Scientist: The target is a lipocalin-like domain-containing protein from Flammeovirga: MKKQIAYMIIMAVLLFSCEISTKTKKKNSTPKTFEQLQGNYILDSVRFIEILKTDVIPEHTSGKVRIEEDSIFLTFLYSNLTSEVNAKLVMDKDSVTVNEGGVTKAFLVHRKQRIYYVSLDRKAFIPFKKL

The starting nanobody is: QVQLVESGGGLVQPGGSLRLSCAASGSTSGIYIMGWYRQAPGEQRESVASMIGDSLAIYADSVKGRFTISRDNAKNTVALQMNSLKPEDTAVYYCHARARVRGREIDYWGQGTQVTVSS

A model of the two together, with the target as the first chain:
């Protein structure tokens, strides 16, 4: 019956629609303000030590950021603790914010070849350098 | 000269919940990490969850999905919501704060609050 005939046909139609929609939307949806941010980044441990003004950071500290269009994917390992952020970048006036689930979690600051994941109170800065 | 005061510990059955709270007082303007450590008898103190600034929460693998840390910077408080508690969560829980004062890093510790998960 119905839409069911369609269990395999629906999958084929979804593939058509998905491919066309995906290509069109991806090509047209990258904001200009985020074009300089695109790519892959890794924790800048030297800069992180300078920001923290400490002799040493915890063993097994690492981090990665990937930015595709308006999406940001961050993983951060600090002293055996792990954080993952899968969020959207949003331009708020002259600031770039990181929004997860409709909630602003942080600011993203871009300077030259670095981005900084910055706490809302601006007391914590996690530096990432572009690969 | 930062004082940390914990509250909310107690005895709870497996699968239960507790909410720990910690308030920081004194010279708090330099605090940029607040969090929780725990120590079971005969074991080393281990980190459980920390909040860097007010937005980056970091968790131990053993508590991910069950514990949630939150921070109210206006009041310099941090809370730990502990759900689905297990006997292995039994420990003294210590509030921790890390501050940067005149280029030095200083760690502050609370007195600890006992959490016991037992039938």

How does it sit?

Colleague: All structures and binding effects here are inferred by computation rather than observed. Numbering runs sequentially along each chain, not by an antibody scheme.

CDR2 supplies most of the interface. Binder Leu56 and Ile58 cover a strand surface that includes target Phe76, Tyr78, Leu81, Tyr117 and Ile126. The backbones of binder Ala57 and Tyr59 hydrogen-bond to target Ser83 and Thr82, while binder Asp54 bonds to the loop backbone at target Leu120 and Asp121. Tyr32 of CDR1 and Arg100 of CDR3 rest against the target's helical Leu52.

Scientist: What happens with I33M in CDR1, plus I52D and L56F in CDR2?

Colleague: That mutant is expected to reduce affinity. It has no reliably modelled placement, so its contacts are unknown. Binder Ile52 grazes target Phe76, Ser119 and Ala124, and a charge may suit that largely nonpolar spot poorly.

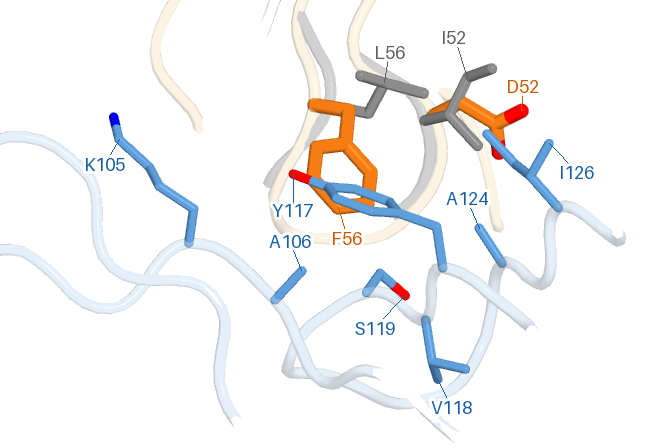
L56F and I52D overlaid on the parent's pose near target Tyr117, Ser119 and Ile126, with old side chains gray, new ones orange and target residues blue. The close-ups each come from a single predicted structure, whose polar contacts are dashed; a bond that most other predictions lack is treated as absent in the text.

Scientist: And D54K, A57K and R100L?

Colleague: These are predicted to be deleterious, again leaving the binding mode uncertain. Lysine cannot accept hydrogen bonds as binder Asp54 can, which may weaken the hold on the target loop.

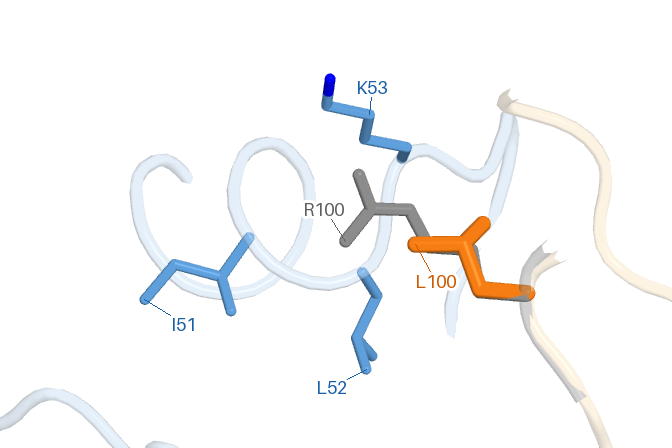
R100L overlaid on the parent's pose beside target Ile51, Leu52 and Lys53.

Scientist: What about T28L in CDR1, with I52V and L56M?

Colleague: The combination is expected to hurt. No dependable complex emerges. Binder Thr28 and Ile52 make only glancing contact in the parent, so replacing the better-packed Leu56 is a plausible cause, though unproven.

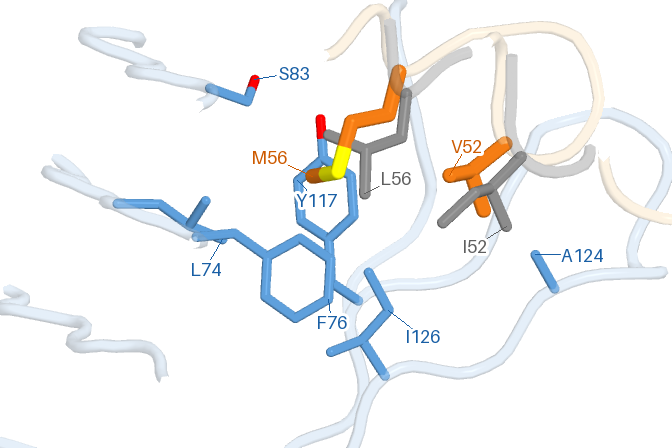
L56M and I52V near target Phe76, Tyr117 and Ile126.

Scientist: How do D54E, S55H and the CDR3 mutation G103M fare?

Colleague: They are expected to reduce affinity, so the starting design remains the parent sequence. The mutant cannot be placed with confidence. Binder Asp54 and Ser55 both bond to target backbone, and longer side chains may not fit at such close range.

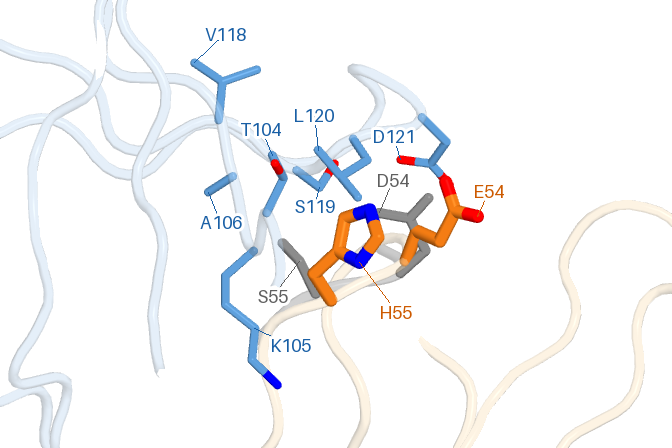
S55H and D54E overlaid on the parent's pose near target Lys105, Leu120 and Asp121.

Scientist: What do I52L, A57P and R100S do?

Colleague: They are expected to enhance affinity greatly, and this mutant becomes the parent sequence. Binder Leu52 now brushes target Ile126, Pro57 keeps the backbone bond to target Ser83, and Ser100 gives up arginine's packing against target Leu52 and Lys53. Binder Ser47, Asp54 and Ser55 gain hydrogen bonds to target Asn80, Asp121 and Leu120, respectively, although binder Leu56 loses some packing. CDR2 may be settling better, but no single mutation can take the credit.

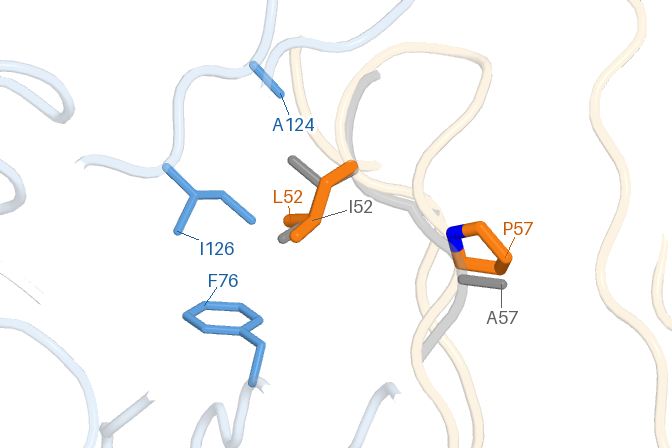
I52L and A57P with target Phe76, Ala124 and Ile126.

Scientist: Suppose we add I33L, I58L and, in CDR3, E105Q.

Colleague: That is predicted to be beneficial, and all three carry forward. Binder Leu33 and Leu58 both meet target Tyr78, which neither isoleucine does steadily in the parent. Where binder Glu105 only skims the target, Gln105 lies against target Val56 and bonds through its backbone to target Thr54 and Asp55. Removing a negative charge may ease the approach to that aspartate. Binder Leu52 also settles against target Phe76 and Ile126, while a few contacts elsewhere lapse.

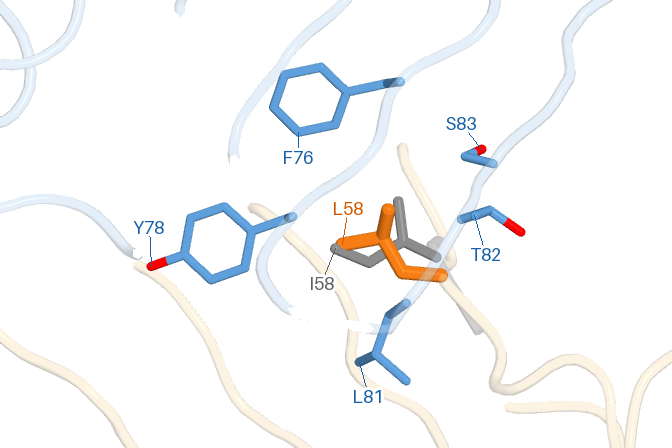
I58L among target Phe76, Tyr78, Leu81, Thr82 and Ser83.

Scientist: What is the effect of Y59W with S100K?

Colleague: The pair is expected to hurt. Binder Trp59 keeps the backbone bond to target Thr82. Lys100 trades serine's bonds to the backbone of target Leu52 and Lys53 for packing there and a bond to target Ile51. Framework Lys64 loses its hold on target Thr82, which may contribute, but other contacts are gained and the cause is unclear.

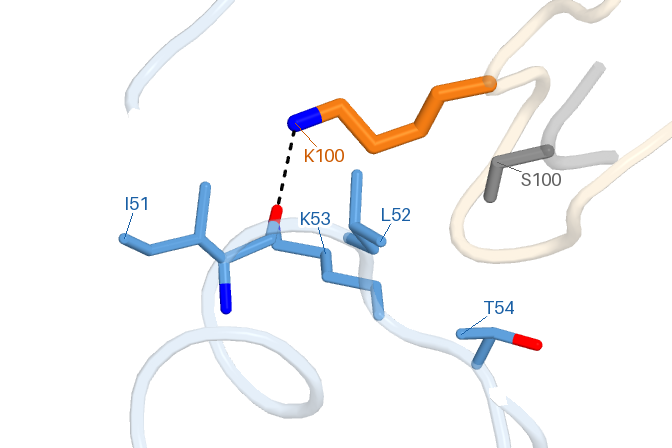
S100K beside target Ile51, Leu52, Lys53 and Thr54.

Scientist: And Y32F, D54E and L58S?

Colleague: Those are predicted to be strongly deleterious. Binder Phe32 still meets target Leu52, but Ser58 loses target Phe76, Tyr78 and Ser83, probably being too small and polar to cover them. Binder Glu54 loses the bonds to the loop backbone while staying near the like-charged target Asp121. CDR3 also loses backbone bonds to target Thr54 and Asp55.

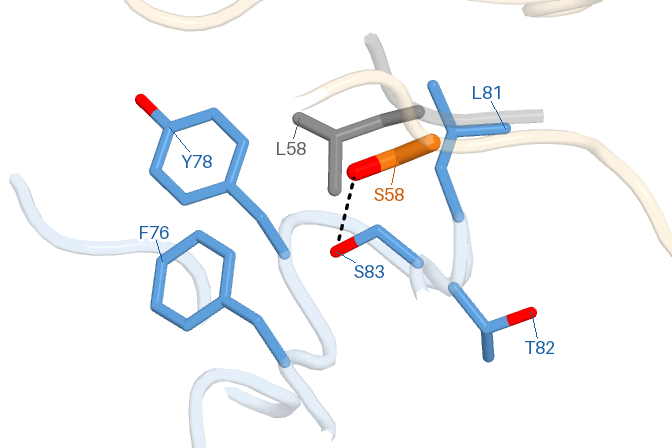
L58S with target Phe76, Tyr78 and Leu81.

Scientist: How about S50N, S55V and L58F, all in CDR2?

Colleague: This mutant is expected to reduce affinity sharply. Binder Asn50 presses against target Leu81, Val55 adds target Tyr117, and Phe58 keeps leucine's partners, so the local contacts don't explain it. The extra bulk may shift the binder, since its Leu52 exchanges target Phe76 for Phe48 and its Gln105 loses the bond to target Thr54.

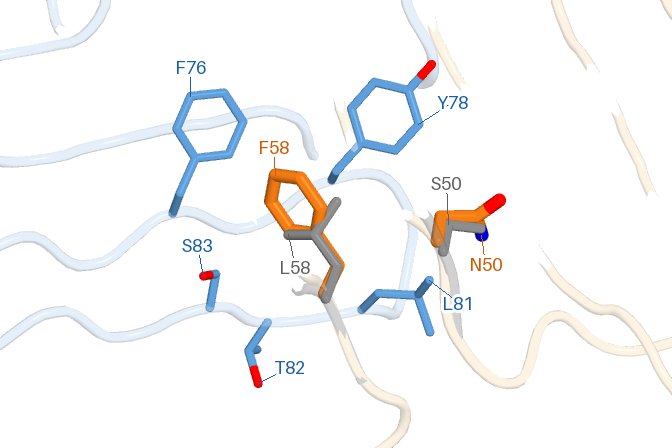
L58F and S50N near target Phe76, Tyr78 and Leu81.

Scientist: What comes of L33A, D54G and L58D?

Colleague: They are expected to hurt badly, with no trustworthy placement. I infer that trimming binder Leu33 and Asp54 removes packing and hydrogen bonds, while Asp58 brings a charge to the nonpolar patch around target Phe76 and Tyr78.

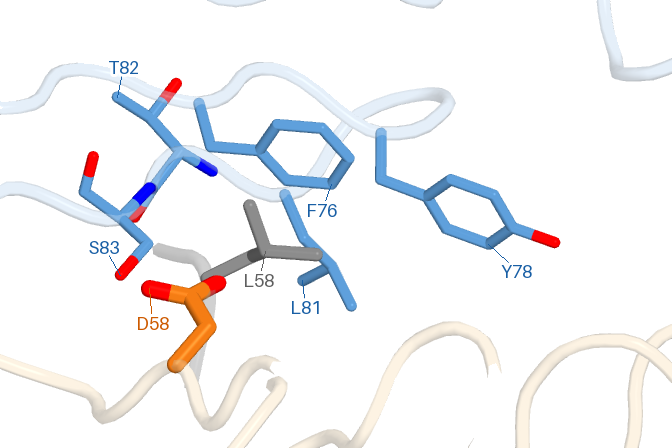
L58D with target Phe76, Tyr78, Leu81 and Ser83.

Scientist: And L33A paired with P57K?

Colleague: That is predicted to be highly deleterious too. Binder Ala33 no longer reaches target Tyr78, and binder Arg98 loses its hydrogen bond to the same tyrosine. Lys57 preserves the backbone bond to target Ser83. The contacts point toward position 33, though the lysine may share the blame.

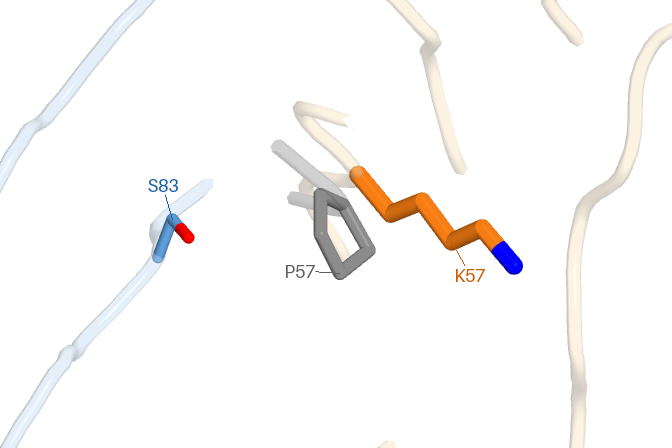
P57K beside target Ser83.

Scientist: What about L56I and P57S?

Colleague: These are expected to help, and both enter the parent sequence. Binder Ile56 keeps target Ile126 but swaps target Phe76 and Ser83 for Tyr117 and Ser119. Ser57 retains the backbone bond, so proline is not required there. Binder Asp54 and Ser55 gain packing against target Leu120, and Asp54 adds a backbone bond to target Asp121, suggesting a closer fit to that loop.

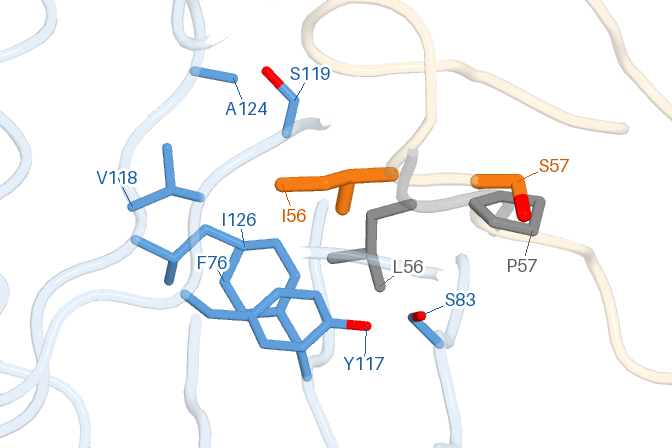
L56I and P57S near target Ser83, Tyr117, Ser119 and Ile126.

Scientist: How does Y32H with S55Y compare?

Colleague: It is expected to reduce affinity substantially. Binder His32 loses target Leu52. Tyr55 spreads across target Tyr117, Val118 and their neighbours, but forfeits serine's bonds to the backbone of target Lys105 and Leu120, and binder Asp54 loses its bonds to target Asp121. The added surface apparently cannot repay those losses.

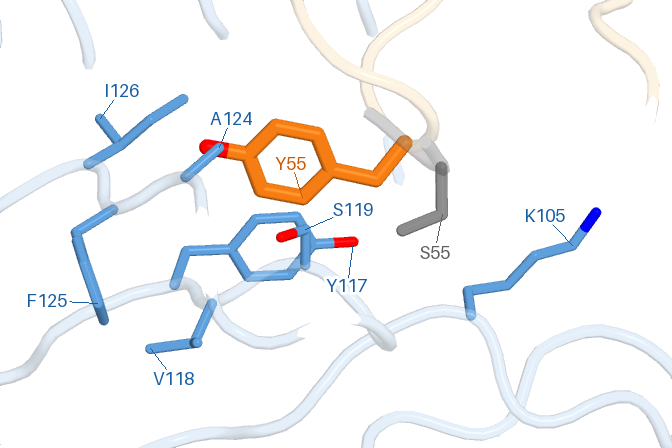
S55Y among target Lys105, Tyr117, Ser119 and Ile126.

Scientist: And D54S, I56R and L58Y?

Colleague: That set is predicted to be severely deleterious, and its arrangement on the target is unresolved. Binder Arg56 would put a charge where isoleucine covers target Tyr117 and Ile126, and Tyr58 may crowd the space that leucine fills.

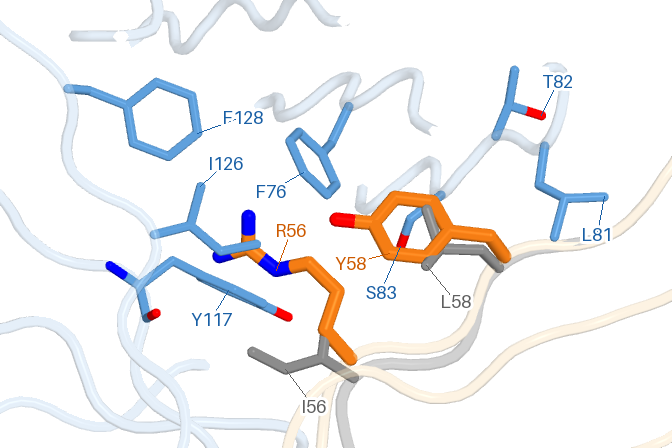
L58Y and I56R overlaid on the parent's pose near target Phe76, Tyr117 and Ile126.

Scientist: What do you expect from D54Y, I56K and Q105R?

Colleague: They are expected to hurt considerably. No reliable geometry is available, but losing the binder's hydrogen-bonding carboxylate at 54 and its hydrophobic side chain at 56 could both matter.

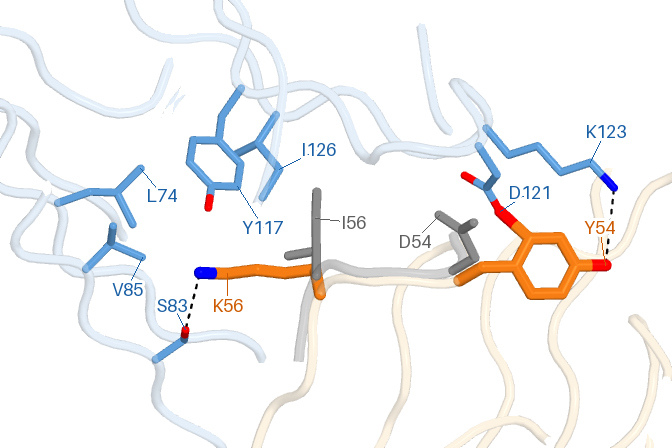
I56K and D54Y near target Tyr117, Asp121 and Ile126.

Scientist: And D54S with I56R and Q105R?

Colleague: This mutant is expected to reduce affinity greatly, leaving the parent sequence unchanged. Its placement is uncertain even with binder Leu58 intact. That casts suspicion on D54S and I56R, shared with the L58Y mutant, without clearing Q105R.

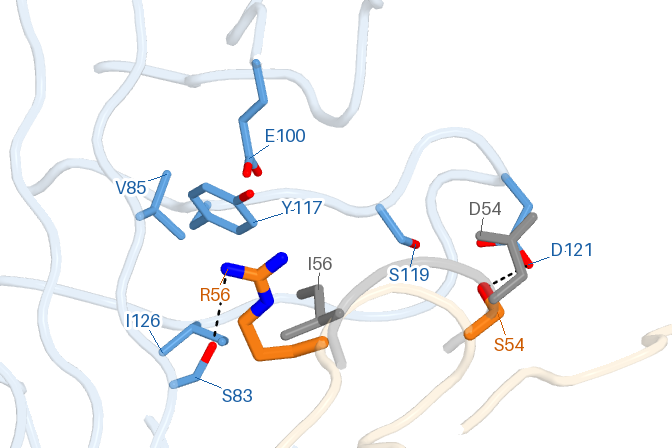
I56R and D54S near target Tyr117, Ser119, Asp121 and Ile126.

Scientist: Which design comes out best overall?

Colleague: The one carrying I33L, I52L, L56I, A57S, I58L, R100S and E105Q. Together they are expected to enhance affinity greatly over the start, and the interface is modelled with confidence.

Its sequence is: QVQLVESGGGLVQPGGSLRLSCAASGSTSGIYLMGWYRQAPGEQRESVASMLGDSISLYADSVKGRFTISRDNAKNTVALQMNSLKPEDTAVYYCHARASVRGRQIDYWGQGTQVTVSS

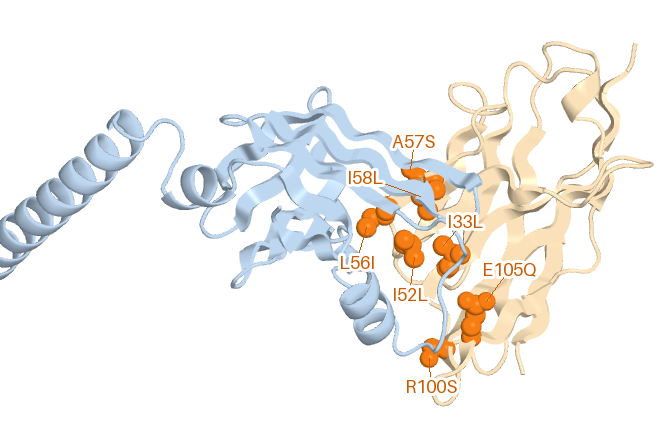
The whole final complex, with the target pale blue, the binder pale orange and side chains that differ from the start as orange spheres.

Scientist: So what does this target want from a binder?

Colleague: The predictions favor medium-sized aliphatic side chains over its strands: binder Leu33, Leu52, Ile56 and Leu58 against target Phe76, Tyr78, Tyr117 and Ile126. Beside them, they favor short polar residues, binder Asp54 and Ser55, that bond to target backbone, despite the nearby charge of target Asp121. Binder positions 57 and 59 bond through their backbones, with serine or proline acceptable at 57, and binder Tyr32 covers target Leu52. In CDR3, small Ser100 and neutral Gln105 suit the target loop from Lys53 to Val56.

Because the mutations come in groups, each preference is an inference. Still, the predictions argue against shrinking binder position 33, replacing Asp54, enlarging Ser55, putting lysine at 57, or placing charged or aromatic residues at 56 and 58.